Substitutions in a nanobody against a bacterial lysozyme inhibitor domain

The target is a C-type lysozyme inhibitor domain-containing protein from Rhodoplanes elegans.

Target sequence: MYITASAIVISLVVAAGAQEGQRLSCTGAMIEPTALAKTPQTIQVTVKSGNVSVDAGGKTTDARVVSNNTIQLKFEAGDLVGEYFHYTGQLFIIYPSGHLAQMTCSKK

Starting nanobody, numbered sequentially rather than by an antibody scheme: QVQLQESGGGLVQPGGSLRLSCIASGRTQSLILIGWFRQVPGKERTFVSGIFLVTDSIYYVNSVKGRFTISRDRAKNTVYLQMNSLKPEDTAVYYCAAKDYVLQRWYWGQGTQVTVSS

Structure prediction before any mutation:
């Protein structure tokens, strides 16, 4: 049935997740087990041509998209890994140093 | 509220193995991440391994890749960390931690000591 085939195609399109040019403004900090929190950082994440551009503190890192669907946008640059969850607006970044950052993002 | 209870720490020789367990109880339905951190005295607590519960995405820091394996038993609300080929630099207090996305809150276990020493 063509409608069924179109529904499969529509489902694949809906599963595309973040769109080209999508910007995320993300604010958060390294995970702290104590009551003392580190100064929050704001970063910009932009989806561009199968990559993600992460701009933090004036430095830009290009990261490869590993997965981009309705659930998450997952990207990596060497040992840096990021996973953004659409439904919560949360971004987690695992740095090569072994630090984990947790951020909340808004779409721009 | 979520409570996390760790077990399985101990003293082992280099090259040995330990298996840590973390049982999660309470209102766990809004957890997004559960995993393991470790802390050496005088240093910051650092991420070791974790599972994102919606996607089952699993992550390891480079220093433990190939040696540590994280897994979960959904029926028991338990997360395991199998630690093989242990090295003296793995000596630390290991903490289970979980993030609740509704309350925007981290929960931490009490910690379990792992000591790798000849």

Every structure and outcome here comes from computer prediction, and nothing has been measured in a laboratory.

Problem 1. What does I32M+V54F+T55N+W106V do to the starting design?

Solution. It is predicted to destabilize the complex greatly. Originally, binder Ile32, Val54 and Thr55 cover a patch including target Phe85, Tyr87 and Phe92, while binder Trp106 lies against target Ile31 and Leu100. The variant cannot be placed reliably, so no single substitution can be blamed.

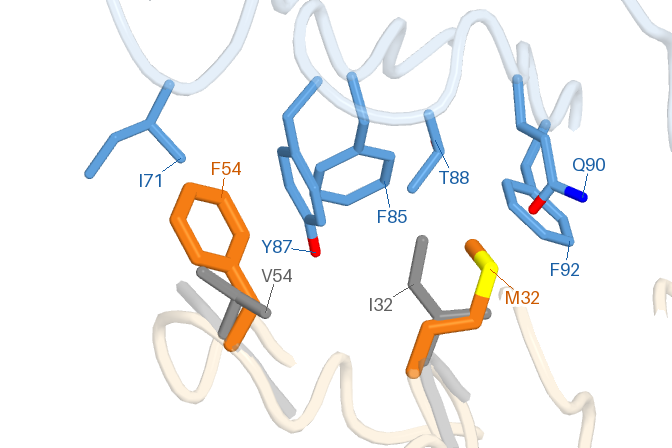
I32M and V54F overlaid on the earlier pose near target Phe85, Tyr87 and Phe92, with old side chains gray, new ones orange and target residues blue. Dashes in these pictures mark polar contacts in a single prediction; the text goes by what most predictions agree on, which may be fewer bonds.

Problem 2. How does V54L fare alone?

Solution. The variant is expected to be a stronger binder and becomes the best design so far. Binder Val54 in CDR2 touches target Tyr87, whereas leucine has no steady partner. The benefit may be indirect, since binder Ile32, Phe52 and Trp106 gain packing against target Gln90, Ile94 and Phe92, respectively.

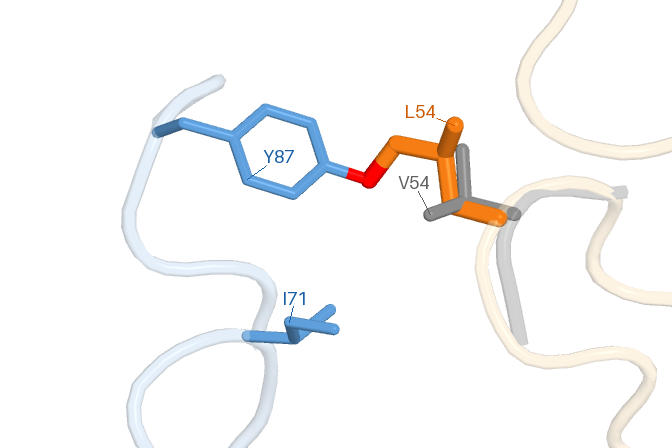
V54L beside target Ile71 and Tyr87.

Problem 3. With Leu54 kept, what follows from W106F in CDR3?

Solution. A much weaker binder is expected. The tryptophan spans target Ile31, Phe92 and Leu100, and with phenylalanine no dependable pose emerges. The smaller ring may cover too little of this hydrophobic surface in the present arrangement.

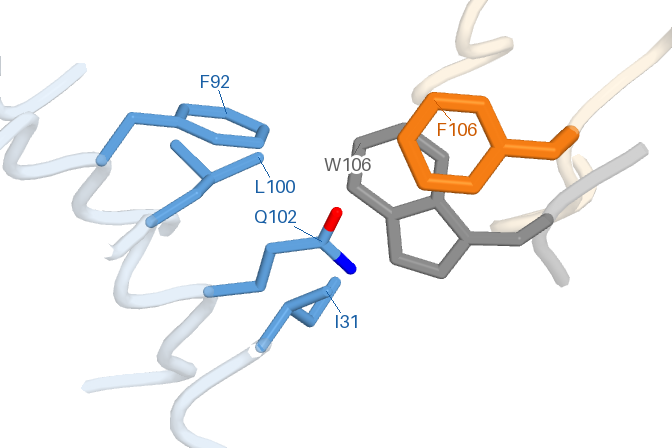
W106F with target Ile31, Phe92 and Leu100.

Problem 4. What is the effect of L33F+F52I+Y59K+W106Y?

Solution. Severe destabilization is predicted. The original side chains together cover target Val81, Phe85, Phe92, Ile94 and Leu100, and the variant's placement is uncertain. Lysine suits nonpolar neighbors poorly, but this trial cannot separate the substitutions.

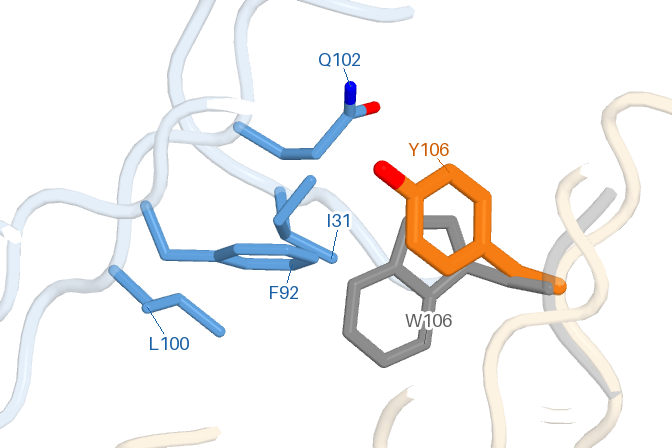
W106Y overlaid on the earlier pose near target Ile31, Phe92 and Leu100.

Problem 5. What happens with T55S in CDR2?

Solution. It is predicted to stabilize the complex and is carried forward. Serine retains threonine's hydrogen bond to target Glu83 and its contact with Phe85, while giving up target Ile71 and Gln72. The hydroxyl appears to be the useful part, perhaps fitting more easily without the methyl group.

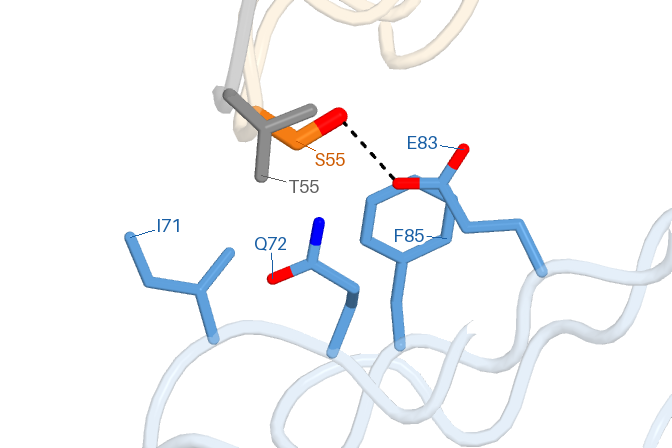
T55S among target Ile71, Gln72, Glu83 and Phe85.

Problem 6. How does F52M+Y101Q+Q104M compare with the best design so far, now carrying Leu54 and Ser55?

Solution. It is expected to bind far more weakly. Binder Met52 trades target Ile94 for Glu83, and Met104 settles against target Gln90. Binder Tyr101 rests on target Tyr87 and Thr88, but glutamine only grazes Thr88 and Gln90. Losing that aromatic packing without a firm replacement may contribute.

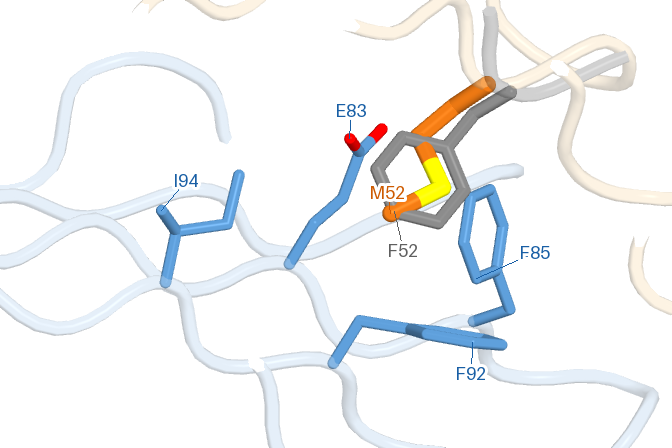
F52M near target Glu83, Phe85, Phe92 and Ile94.

Problem 7. What does W106F do with Ser55 present?

Solution. It is again predicted to destabilize the complex sharply. Phenylalanine keeps target Ile31 but loses Leu100, and binder framework residues Arg45 and Val61 leave target Pro33 and Gly98. The larger ring seems to help seat this side of the nanobody.

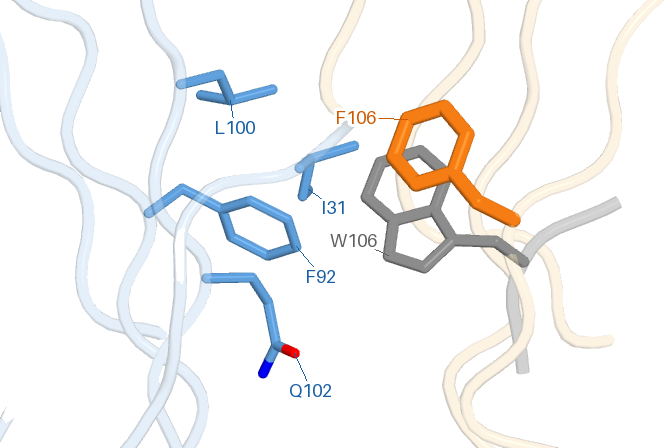
W106F beside target Ile31 and Leu100.

Problem 8. What does F52M do by itself?

Solution. Predicted binding is essentially unchanged, and Phe52 stays. Methionine loses target Ile94 but still covers Phe85 and Phe92, so a flexible hydrophobic chain apparently substitutes adequately for the ring. This suggests that the sixth trial's loss involves its CDR3 substitutions.

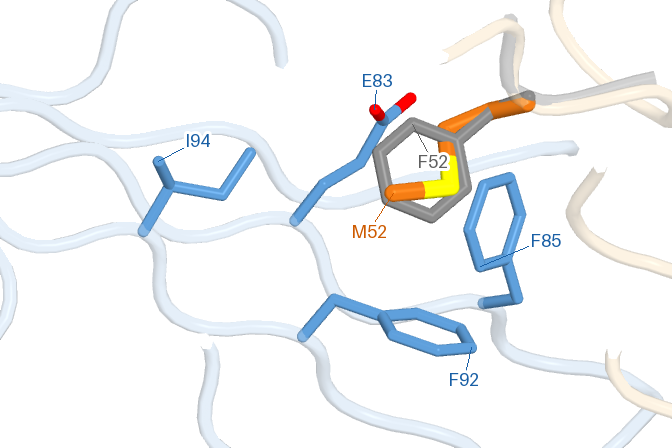
F52M with target Phe85, Phe92 and Ile94.

Problem 9. What comes of F52L+S57D+Y59L+K99S?

Solution. The variant is expected to be a far weaker binder. Beforehand, binder Ser57 and Tyr59 hydrogen-bond to target Glu83, and binder Lys99 to target Gln102; afterward, no trustworthy pose is found. Removing both hydroxyls and putting a negative aspartate beside Glu83 is a plausible, unisolated cause.

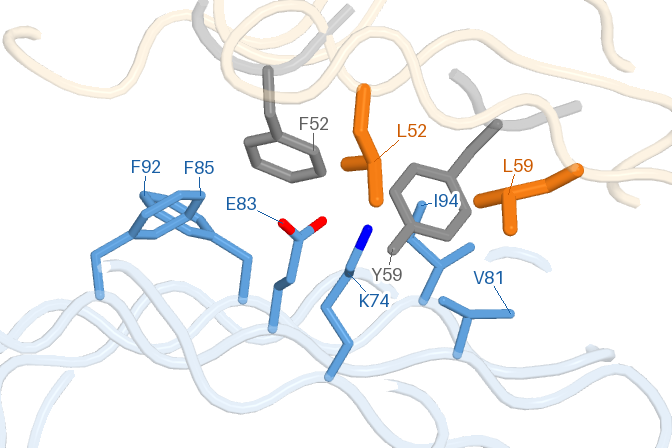
Y59L and F52L near target Val81, Glu83, Phe92 and Ile94.

Problem 10. How much does S57A matter?

Solution. This substitution is predicted to destabilize the complex greatly. Alanine lacks the hydroxyl that binder Ser57 offers target Glu83, and the pose becomes uncertain. Such a large effect from one oxygen atom suggests that this hydrogen bond is an anchor.

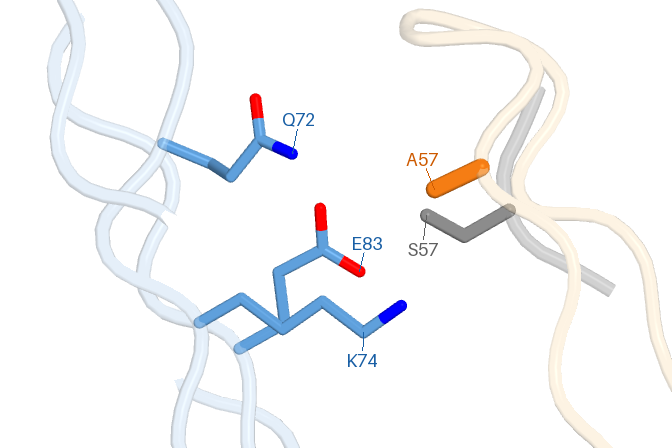
S57A near target Gln72, Lys74 and Glu83.

Problem 11. What is the outcome of I32Y+Y59L+W106F?

Solution. Much weaker binding is expected. The pose shifts, and binder Tyr32 retains only target Phe92 from the patch isoleucine covers. Binder Leu59 still meets target Val81 and Ile94 but cannot hydrogen-bond to Glu83, while binder Phe106 loses target Leu100. W106F alone is already costly in this design, so the others' share is unclear.

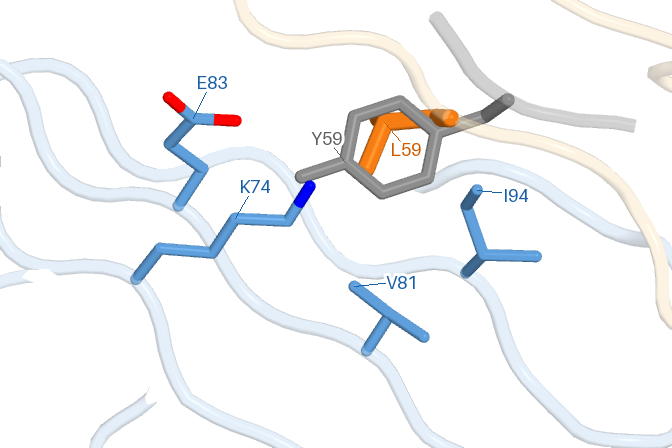
Y59L among target Lys74, Val81, Glu83 and Ile94.

Problem 12. How does F52M+K99Y+Y101Q fare?

Solution. The combination is predicted to stabilize the complex and becomes the best design so far. In a shifted pose, binder Tyr99 keeps lysine's hydrogen bond to target Gln102 and adds packing on Ile31 and Leu100, a nonpolar surface well suited to a ring. Binder Gln101 leaves target Tyr87 and Thr88 to hydrogen-bond with Gln90 and, through a backbone contact, Gln102. Binder Met52 still covers target Phe85 and Phe92. The sixth trial shares F52M and Y101Q, so Tyr99 may make the difference, although that trial also includes Q104M.

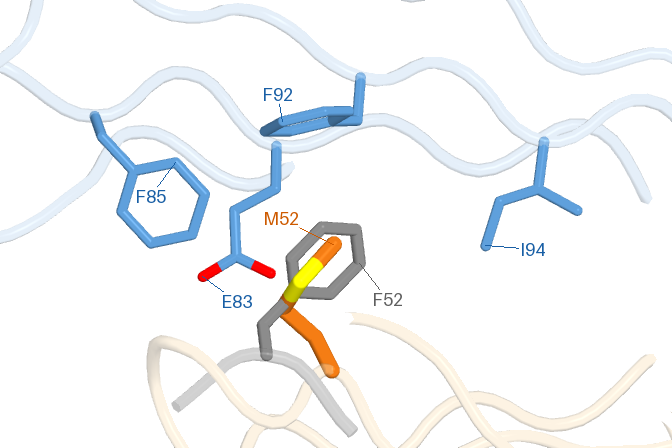
F52M alongside target Glu83, Phe85, Phe92 and Ile94.

Problem 13. On this new design, what does L103A+Q104M+W106F do?

Solution. Little change in binding is expected, and the substitutions are not kept. Binder residue 103 is peripheral either way. Binder Met104 replaces a hydrogen bond to target Lys38 with packing, and binder Phe106 loses a hydrogen bond to target Gly98's backbone but adds Ile31 to its contacts with Pro33 and Leu100. Phenylalanine may be tolerable now because binder Tyr99 also covers target Leu100.

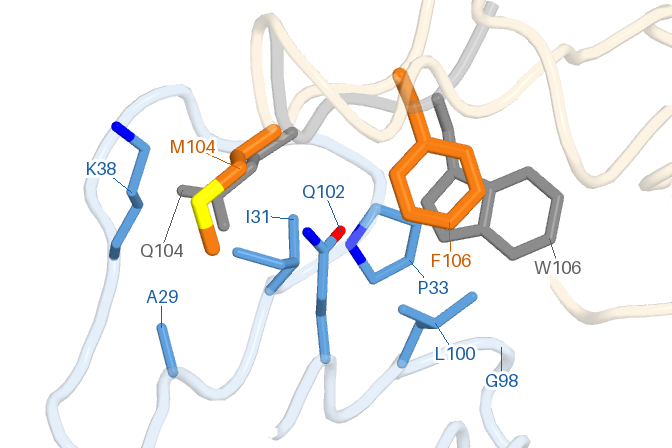
W106F and Q104M near target Ile31, Pro33, Lys38 and Leu100.

Problem 14. What about I32V in CDR1?

Solution. The predicted stability is about the same, so Ile32 remains. Both side chains rest on target Phe92, suggesting that isoleucine's extra carbon adds little.

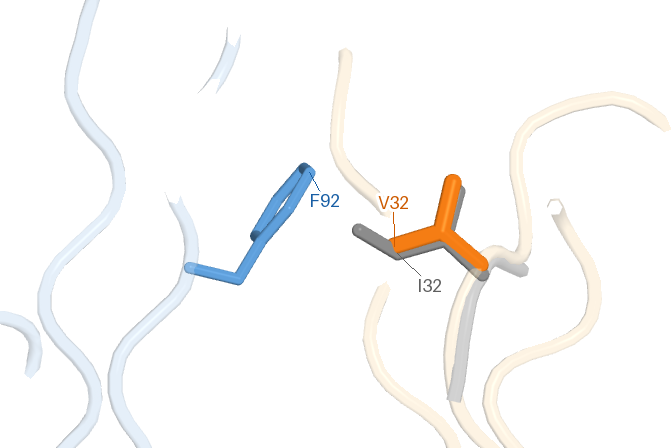
I32V beside target Phe92.

Problem 15. What results from L33F+I58T+Q104M+W106F?

Solution. A stronger binder is expected, and all these substitutions are carried forward. In CDR1, binder Phe33 keeps leucine's contact with target Ile94 and extends to Leu100, which binder Phe106 leaves as it rests on target Ile31 and Pro33. Binder Met104 packs against target Ile31 and Gln102 without glutamine's bond to Lys38, and position 58 has no steady partner before or after. Since Q104M and W106F appear in the neutral thirteenth trial, Phe33 is a plausible source of the gain, though it is not isolated.

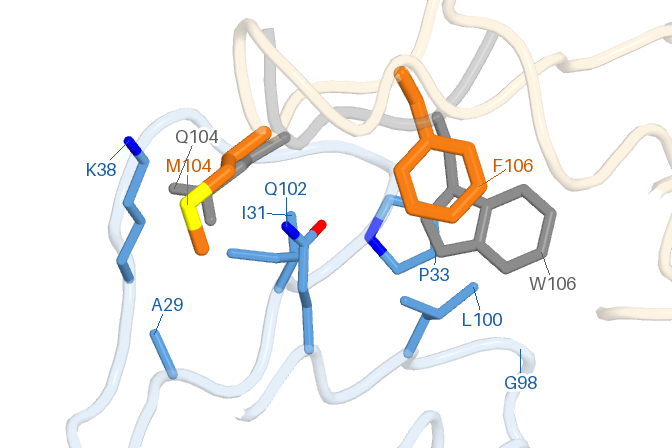
W106F and Q104M with target Ile31, Pro33, Leu100 and Gln102.

Problem 16. With Phe33 next door, what does I32V do?

Solution. It is again predicted to be roughly neutral and is not adopted. Valine preserves the contact with target Phe92. Binder Gln101 loses its hydrogen bond to target Gln90, apparently at little cost.

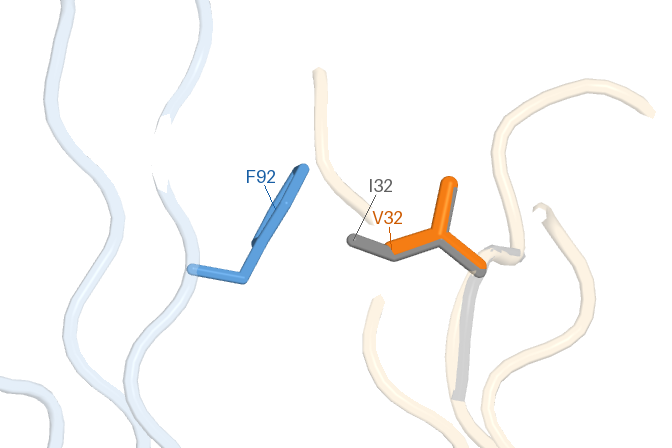
I32V next to target Phe92.

Problem 17. How does L54F+S55I+Y99L+L103V compare?

Solution. It is predicted to destabilize the complex severely. Binder Leu54 now touches target Phe85 and Phe92, but phenylalanine keeps only Phe85. Binder Ile55 and Leu99 retain hydrophobic contacts yet lose the hydrogen bonds to target Glu83 and Gln102, respectively, and Val103 makes no steady contact. The missing hydroxyls offer a likely explanation, though neither is tested alone.

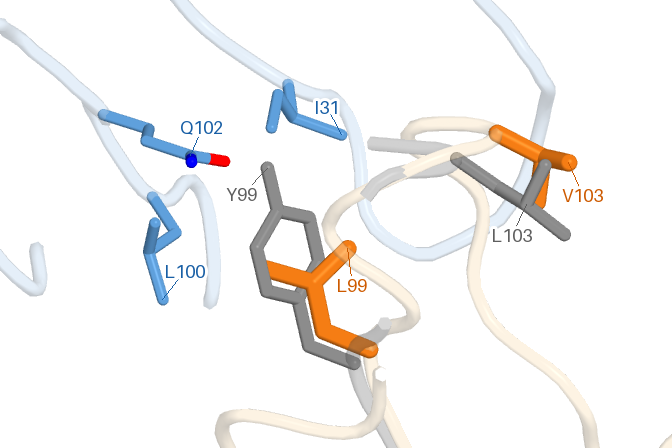
Y99L and L103V with target Ile31, Leu100 and Gln102.

Problem 18. What does L103A do alone?

Solution. Binding is expected to stay about level, and Leu103 is retained. Either side chain merely brushes target Lys38, so this CDR3 position seems to contribute little.

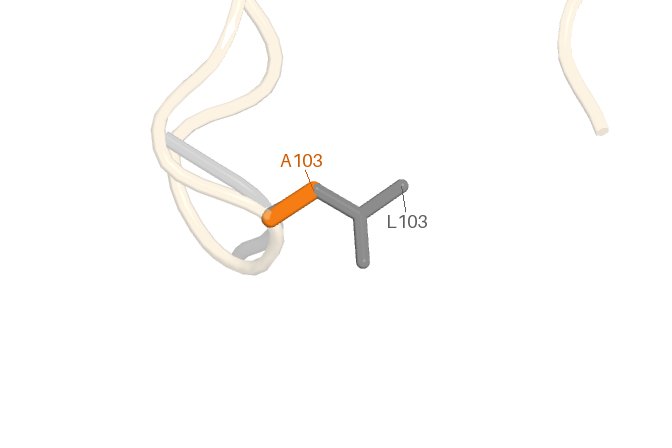
L103A, with no target residue close enough to be drawn.

The best design overall comes from the fifteenth trial and carries L33F+F52M+V54L+T55S+I58T+K99Y+Y101Q+Q104M+W106F. It has a confidently modelled interface and is expected to be a much stronger binder than the starting nanobody.

Final sequence: QVQLQESGGGLVQPGGSLRLSCIASGRTQSLIFIGWFRQVPGKERTFVSGIMLLSDSTYYVNSVKGRFTISRDRAKNTVYLQMNSLKPEDTAVYYCAAYDQVLMRFYWGQGTQVTVSS

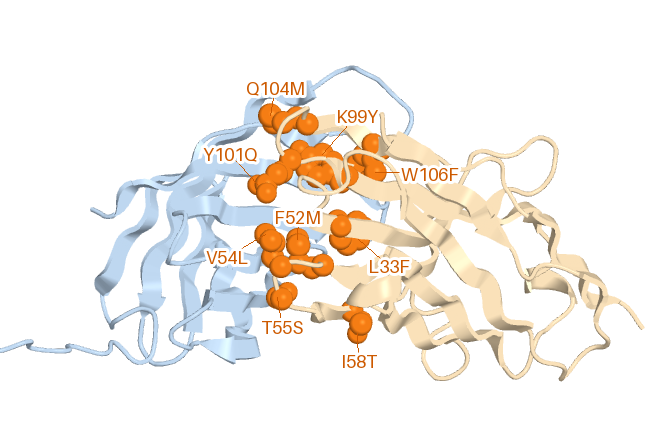
The whole final complex, with the target pale blue, the binder pale orange and side chains differing from the start shown as orange spheres.

The predictions favor a binder that covers the target's hydrophobic strand surface while satisfying the polar residues beside it. Target Glu83 is best met by hydroxyls at binder positions 55, 57 and 59, with small serines at the first two and tyrosine at the third. Target Phe85 and Phe92 suit nonpolar side chains: isoleucine or valine at binder position 32, methionine or phenylalanine at 52, and leucine at 54. Binder Phe33, Tyr99, Met104 and Phe106 together cover target Ile31, Pro33, Ile94 and Leu100, assisted by the framework, while binder Tyr99 and Gln101 hydrogen-bond to target Gln102. Binder position 103 tolerates a smaller side chain.

The predictions disfavor removing the hydroxyl of binder Ser57 and, less directly, those of Ser55, Tyr59 and Tyr99. They also disfavor shrinking binder Trp106 unless other side chains, such as Tyr99, cover target Leu100.